Target, an RES domain-containing protein from Pseudomonadota: MTLLAFHGTAASFDGFRMRPSGLHFGTFDQAVHAATMKLGRLPLREFSKLEPDLNGWRGRLLQCELQVHRILRVEDARTPSAWAALIRKHREHFDCLVYVNRYEGRQEADSFVVFDTNRVVVLNSDYTRSGIQPSD

Starting binder, an 89-residue minibinder: SIRRYYRKLKKLLKKLRKAFRKYKKNPTKENKKELYKVLIQIHKVMRQFYDSFYEFSGELDDNEFSKSEFYDLLQPIFFLIVEIAEYLA

The binder met the target through its second and third helices. Helix 2 ran along target residues H33 to L44 and reached F47 and the P52 loop. Helix 3 faced a largely nonpolar patch around target F28, L61 and T128, flanked by R106 at one end and by R60 and R129 at the other. All structures and binding effects described here were computed, and none was measured experimentally.

Each mutant was made from the best design so far, called the template, and compared with it.

## Mutant 1

Once Y50->Q and L74->P were made, the predicted interaction with the target was undermined. Binder Y50 had lain against target H33, T36 and M37 and hydrogen bonded to T36, which binder L74 also touched. The mutant could not be placed reliably. Proline lacks the backbone NH that a helix needs, so distortion of helix 3 was a plausible cause, although the replacements were not separated.

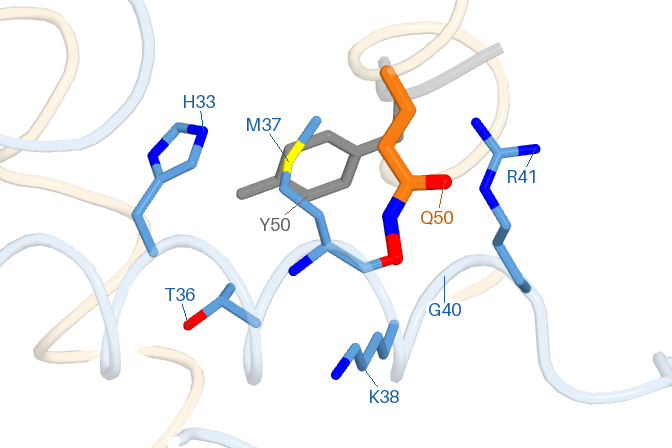
Y50->Q near target H33, T36 and M37, with the old side chain gray, the new one orange and target residues blue. The close-ups each come from a single predicted structure, whose polar contacts are dashed; the discussion ignores those that don't recur across predictions.

## Mutant 2

The predicted outcome for F53->L, K67->E and F78->M, relative to the template, was a large loss. Binder F53 had touched target H33, K67 had rested on target R106, and F78 had nestled among target A35, T36, L39, L61 and T128. No dependable binding mode emerged. Flexible methionine may have filled that hollow less well than a flat ring, but the other replacements could also have contributed.

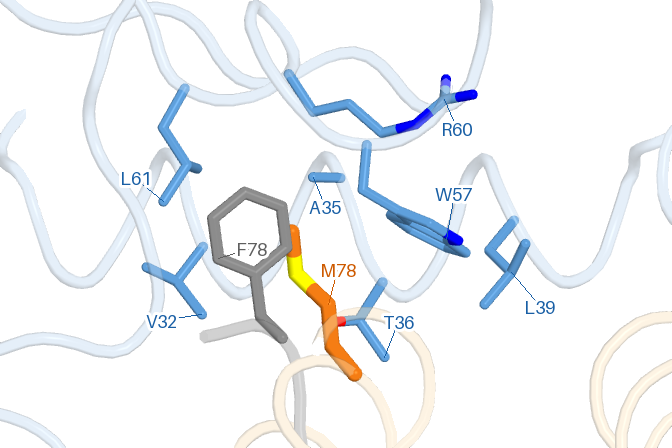
F78->M among target V32, A35, T36, L39 and L61.

## Mutant 3

Consider K67->E with E86->K, which greatly worsened modelled binding. Binder E86 had formed salt bridges with target R60 and R129, so lysine would have brought positive charge toward two arginines. The charge at binder position 67, beside target R106, was reversed too. With the mutant's placement uncertain, repulsion at position 86 remained an inference.

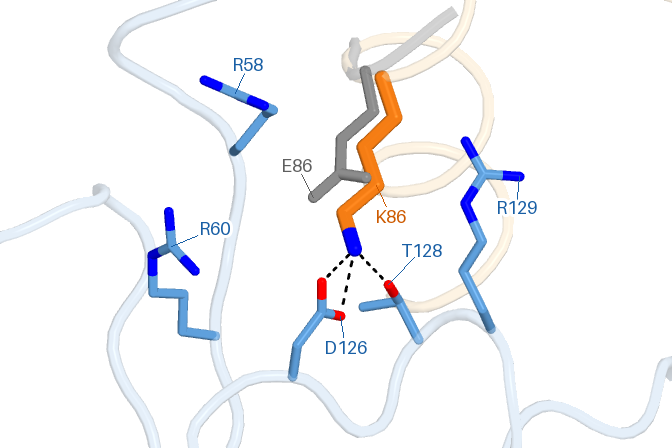
E86->K beside target R60, T128 and R129.

## Mutant 4

Once K33->A, M46->I and S68->T were made, the predicted interaction was about as strong as in the template, which was retained. Binder K33 had only grazed target L50, so alanine gave up little. Binder I46 kept methionine's contact with target T36 and touched G40 instead of L39. Binder T68 merely brushed target R106, to which serine had hydrogen bonded, suggesting that this bond was dispensable.

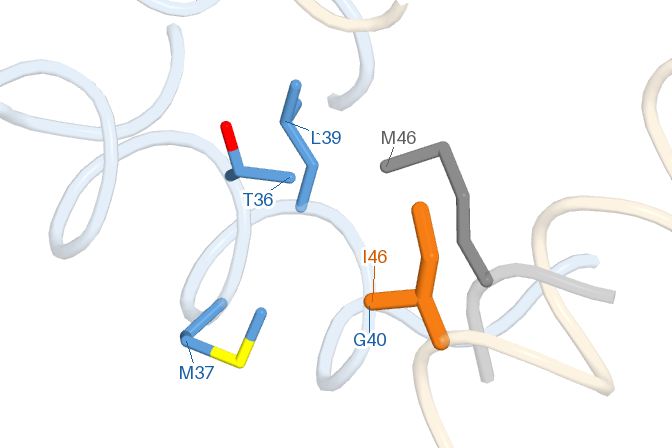
M46->I against target T36, M37, L39 and G40.

## Mutant 5

The computed outcome for Y50->G and Y71->L, against the template, was a wash, and neither was adopted. Glycine gave up nearly all the contacts of binder Y50, while binder M46 and F49 came to rest on target M37. Binder L71 lost tyrosine's hydrogen bonds to target H33 and the G105 backbone but still lay against H33, G105 and R106. Nonpolar bulk may have sufficed there.

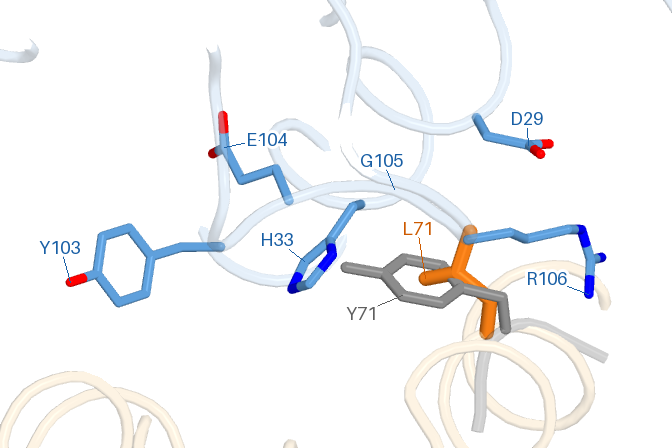
Y71->L between target D29, H33, G105 and R106.

## Mutant 6

Consider M46->Y, L74->Y and F78->E, which sharply weakened predicted binding and left no trustworthy model of the complex. All three original binder side chains had converged on target T36. Two larger rings could have crowded that helix, and glutamate would have placed a charge in the mostly nonpolar hollow that held F78. Their separate effects were unknown.

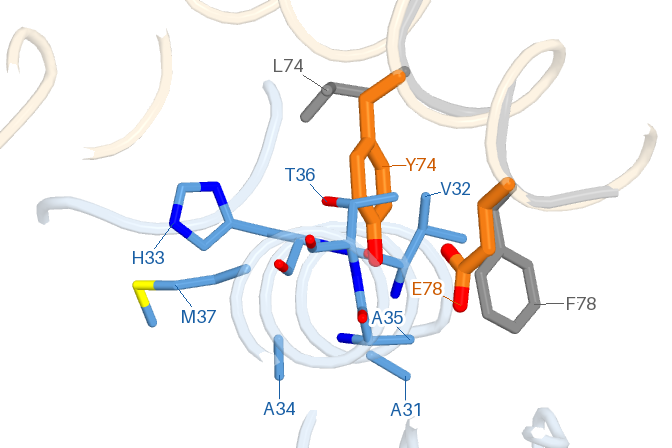
F78->E and L74->Y, laid onto the earlier design's pose, near target V32, H33, A35 and T36.

## Mutant 7

Once R47->T was made, the modelled interaction was weakened. Binder R47 had lain over target G40 and hydrogen bonded to the backbone of L42. The mutant's position on the target was unresolved, but this lone replacement showed that arginine mattered. Threonine was probably too short to reach the same backbone, and it is also less suited to a helix.

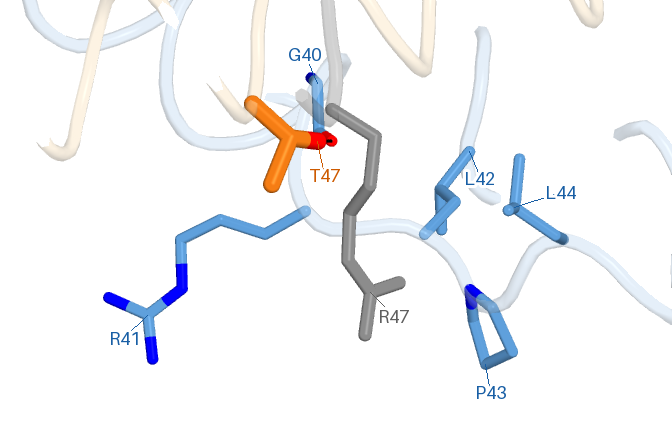
R47->T near target G40, R41 and L42.

## Mutant 8

The predicted outcome for Y50->G and K67->R, compared with the template, was a gain, and this mutant became the template. Binder K67 had touched only target R106. Arginine stretched along the surrounding target loop, hydrogen bonding to the backbones of N101, R102 and E104 and forming a salt bridge with E108. Binder G50 made no lasting contact, and binder S68 and Y71 lost hydrogen bonds.

The guanidinium group, which can donate to several carbonyls at once, was the likelier source of the gain, since Y50->G had also appeared in the neutral mutant 5. Arginine was never tested alone, however.

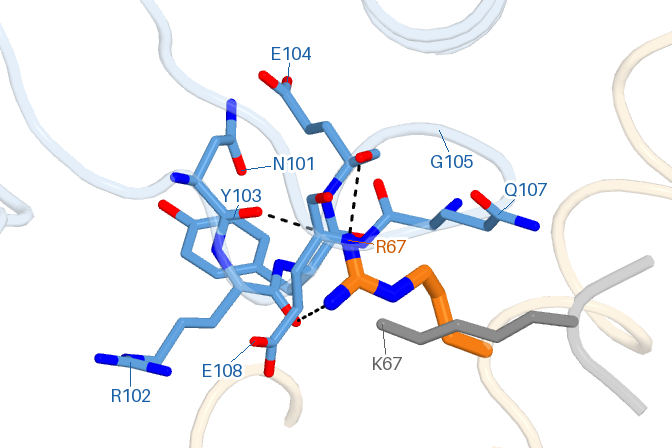
K67->R along the target loop from N101 to E108.

## Mutant 9

Consider M46->R with A85->L, which made computed binding far worse. Binder M46 had sat against target T36 and M37, while A85 had only skimmed target L54. No convincing complex was obtained. Arginine may have been too long and polar for the space against the target helix, or leucine too bulky for the place that alanine had occupied.

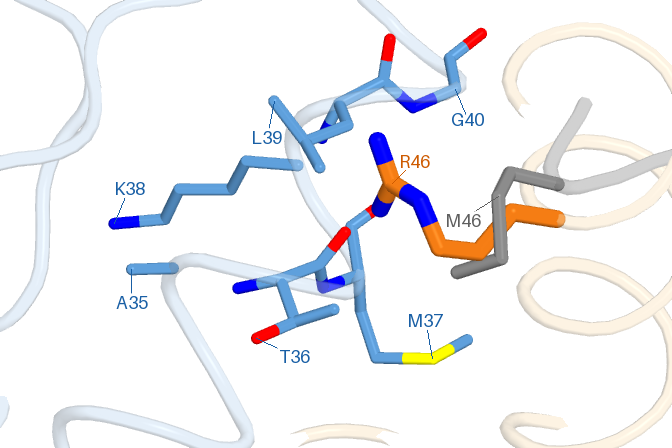
M46->R, laid onto the earlier design's pose, near target T36, M37, L39 and G40.

## Mutant 10

Once K33->F, M46->F and E86->M were made, the predicted interaction was severely undermined. Binder F33 found no stable partner, and F46 kept target T36 but exchanged M37 for L39. Binder M86 lost the salt bridge to target R129 and only grazed R58. Binder R67 also lost its hydrogen bond to the target E104 backbone, though it gained one to G105. Either the missing charge or a shift forced by the ring at position 46 could have been responsible.

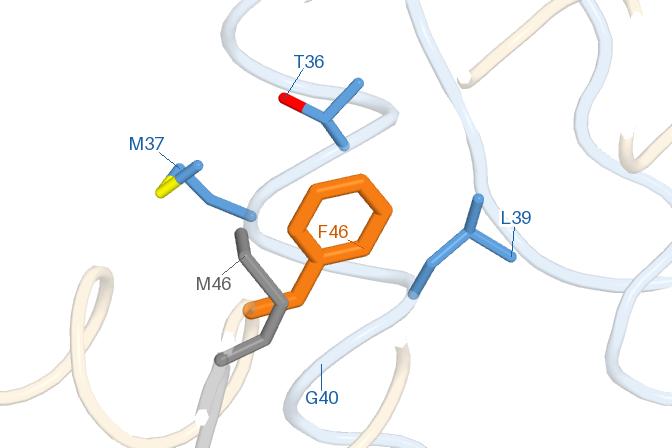
M46->F against target T36, M37, L39 and G40.

## Mutant 11

The modelled outcome for M46->A and E86->K, relative to the template, was a heavy loss, with no reliable placement. Alanine would have withdrawn most of the side chain lying on target T36 and M37, and lysine would have faced target R129 with a like charge. Every mutant lacking binder E86 had fared much worse, though each carried other replacements.

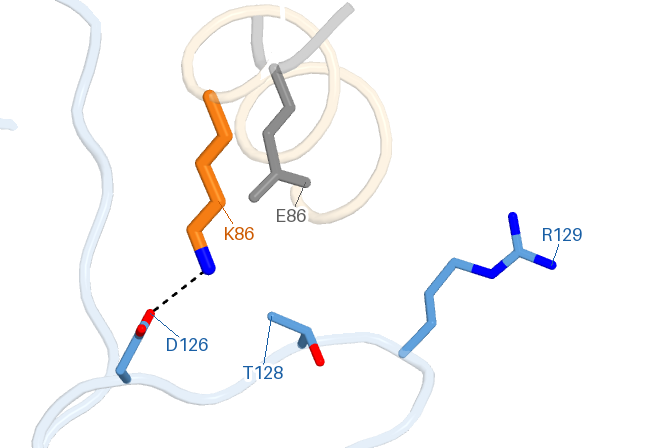
E86->K near target D126, T128 and R129.

## Mutant 12

Consider M46->S and S57->Y, which worsened predicted binding. Binder S46 made only glancing contact with the target helix from T36 to G40. Binder Y57 still touched target Y103 but lacked serine's hydrogen bond to target R78. The loss of nonpolar packing, of that bond, or of both could have accounted for the decline.

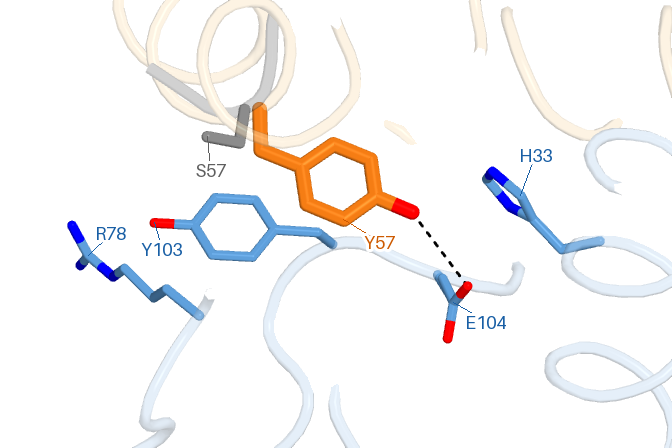
S57->Y near target H33, R78 and Y103.

## Mutant 13

Once Y36->H, L60->F and Y71->N were made, the computed interaction was weaker. Binder Y36 had covered target L50, E51, P52 and L54, whereas histidine reached only P52. Binder F60 scarcely met target Y103, on which leucine had rested. Binder N71 kept target G105 and R106 but lost V32, H33 and the hydrogen bond to D29. Unlike leucine in mutant 5, small, polar asparagine did not span the gap between target helix and loop, which may have contributed.

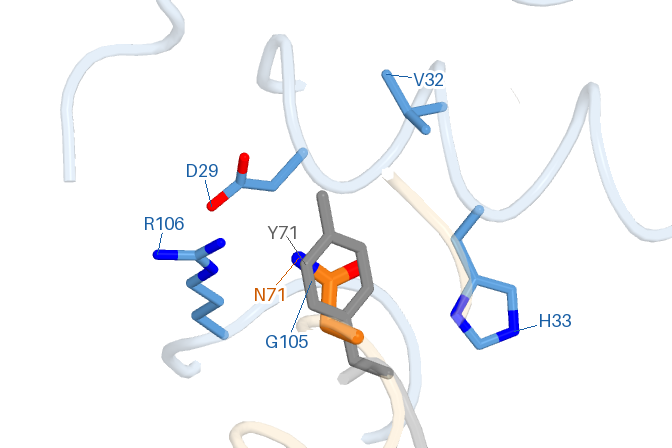
Y71->N between target D29, V32, H33, G105 and R106.

## Mutant 14

The predicted outcome for M46->L, against the template, was a gain, and leucine was carried forward. Its own contacts did not explain this, as it only brushed target T36, M37, L39 and G40. Elsewhere, binder R47 gained a hydrogen bond to the target G40 backbone, and binder R67 one to G105. Compact, helix-favoring leucine may have let the binder settle better. The G40 bond alone was evidently insufficient, having also appeared in mutant 12.

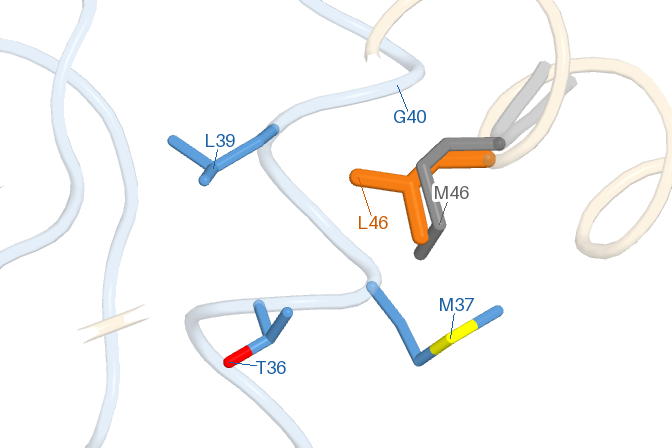
M46->L beside target T36, M37, L39 and G40.

## Mutant 15

Consider F49->V, Y54->D and Q75->K, which together improved modelled binding and were all kept in the template. Binder V49 preserved the contact with target M37 using a smaller side chain, and position 54 had no persistent partner before or after. Binder K75 stayed on target V32 and added a hydrogen bond to Q133, plausibly through its longer reach. Binder F56 and D61 also engaged target Y103, the latter by a hydrogen bond. No single replacement could be credited.

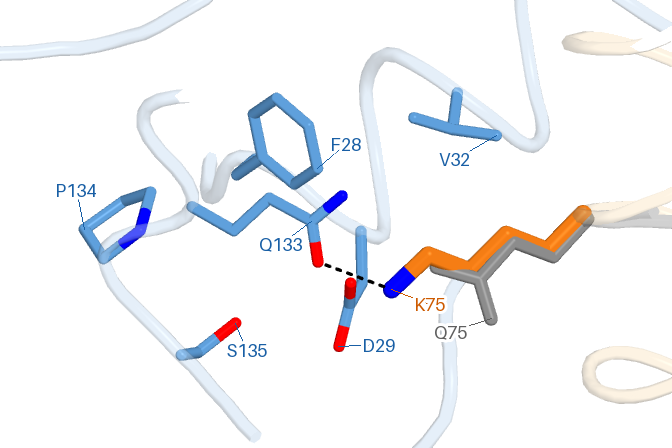
Q75->K near target F28, D29, V32 and Q133.

## Mutant 16

Once Y36->L and F53->I were made, the predicted interaction stayed about level with that of the template, which was retained. Binder L36 lost touch with target P52 and L54, and I53 with target Y103, while binder L39 gained contact with target F47. Binder R67 also lost hydrogen bonds to the target N101 and E104 backbones. The contacts did not explain why these losses cost so little.

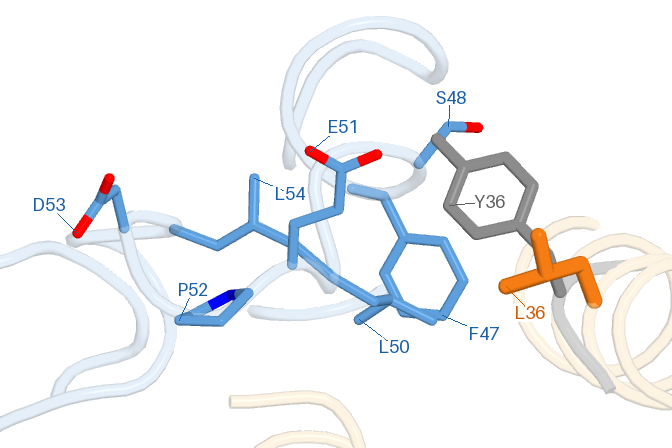
Y36->L near target F47, L50, P52 and L54.

## The final design

Mutant 15 was the best design overall, carrying M46->L, F49->V, Y50->G, Y54->D, K67->R and Q75->K. It was predicted to bind far better than the starting binder, with a confidently modelled interface.

Final sequence: SIRRYYRKLKKLLKKLRKAFRKYKKNPTKENKKELYKVLIQIHKVLRQVGDSFDEFSGELDDNEFSRSEFYDLLKPIFFLIVEIAEYLA

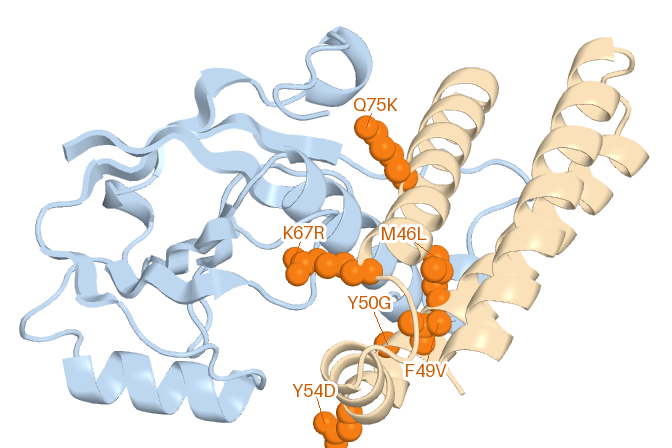
The whole final complex, with the target pale blue, the binder pale orange and side chains that differ from the start as orange spheres.

## What the predictions favored

The predictions favored a nonpolar center with polar anchors around it. Binder F78 and F79 covered the patch formed by target F28, V32, A35, L61 and T128, with L74 alongside on T36. Leucine was the best residue tried at binder position 46, and isoleucine appeared tolerable. Arginine was favored at binder positions 47 and 67, where it could reach the target backbone at G40 and L42 and along the N101 loop.

Binder position 71 appeared to need a sizeable side chain, tyrosine or leucine, between target H33 and R106. The best model also kept a small hydrogen-bonding residue at binder position 57 for target R78, lysine at 75 for Q133, and acidic residues at 72 and 86 facing R106 and R129. Aromatic rings at binder positions 36, 50 and 53 appeared dispensable.

The clearest change to avoid was shortening binder R47 to threonine. Other warnings came only from combined replacements: aromatic, charged or very small residues at binder position 46, glutamate at 67, proline at 74, and the loss of F78 or E86.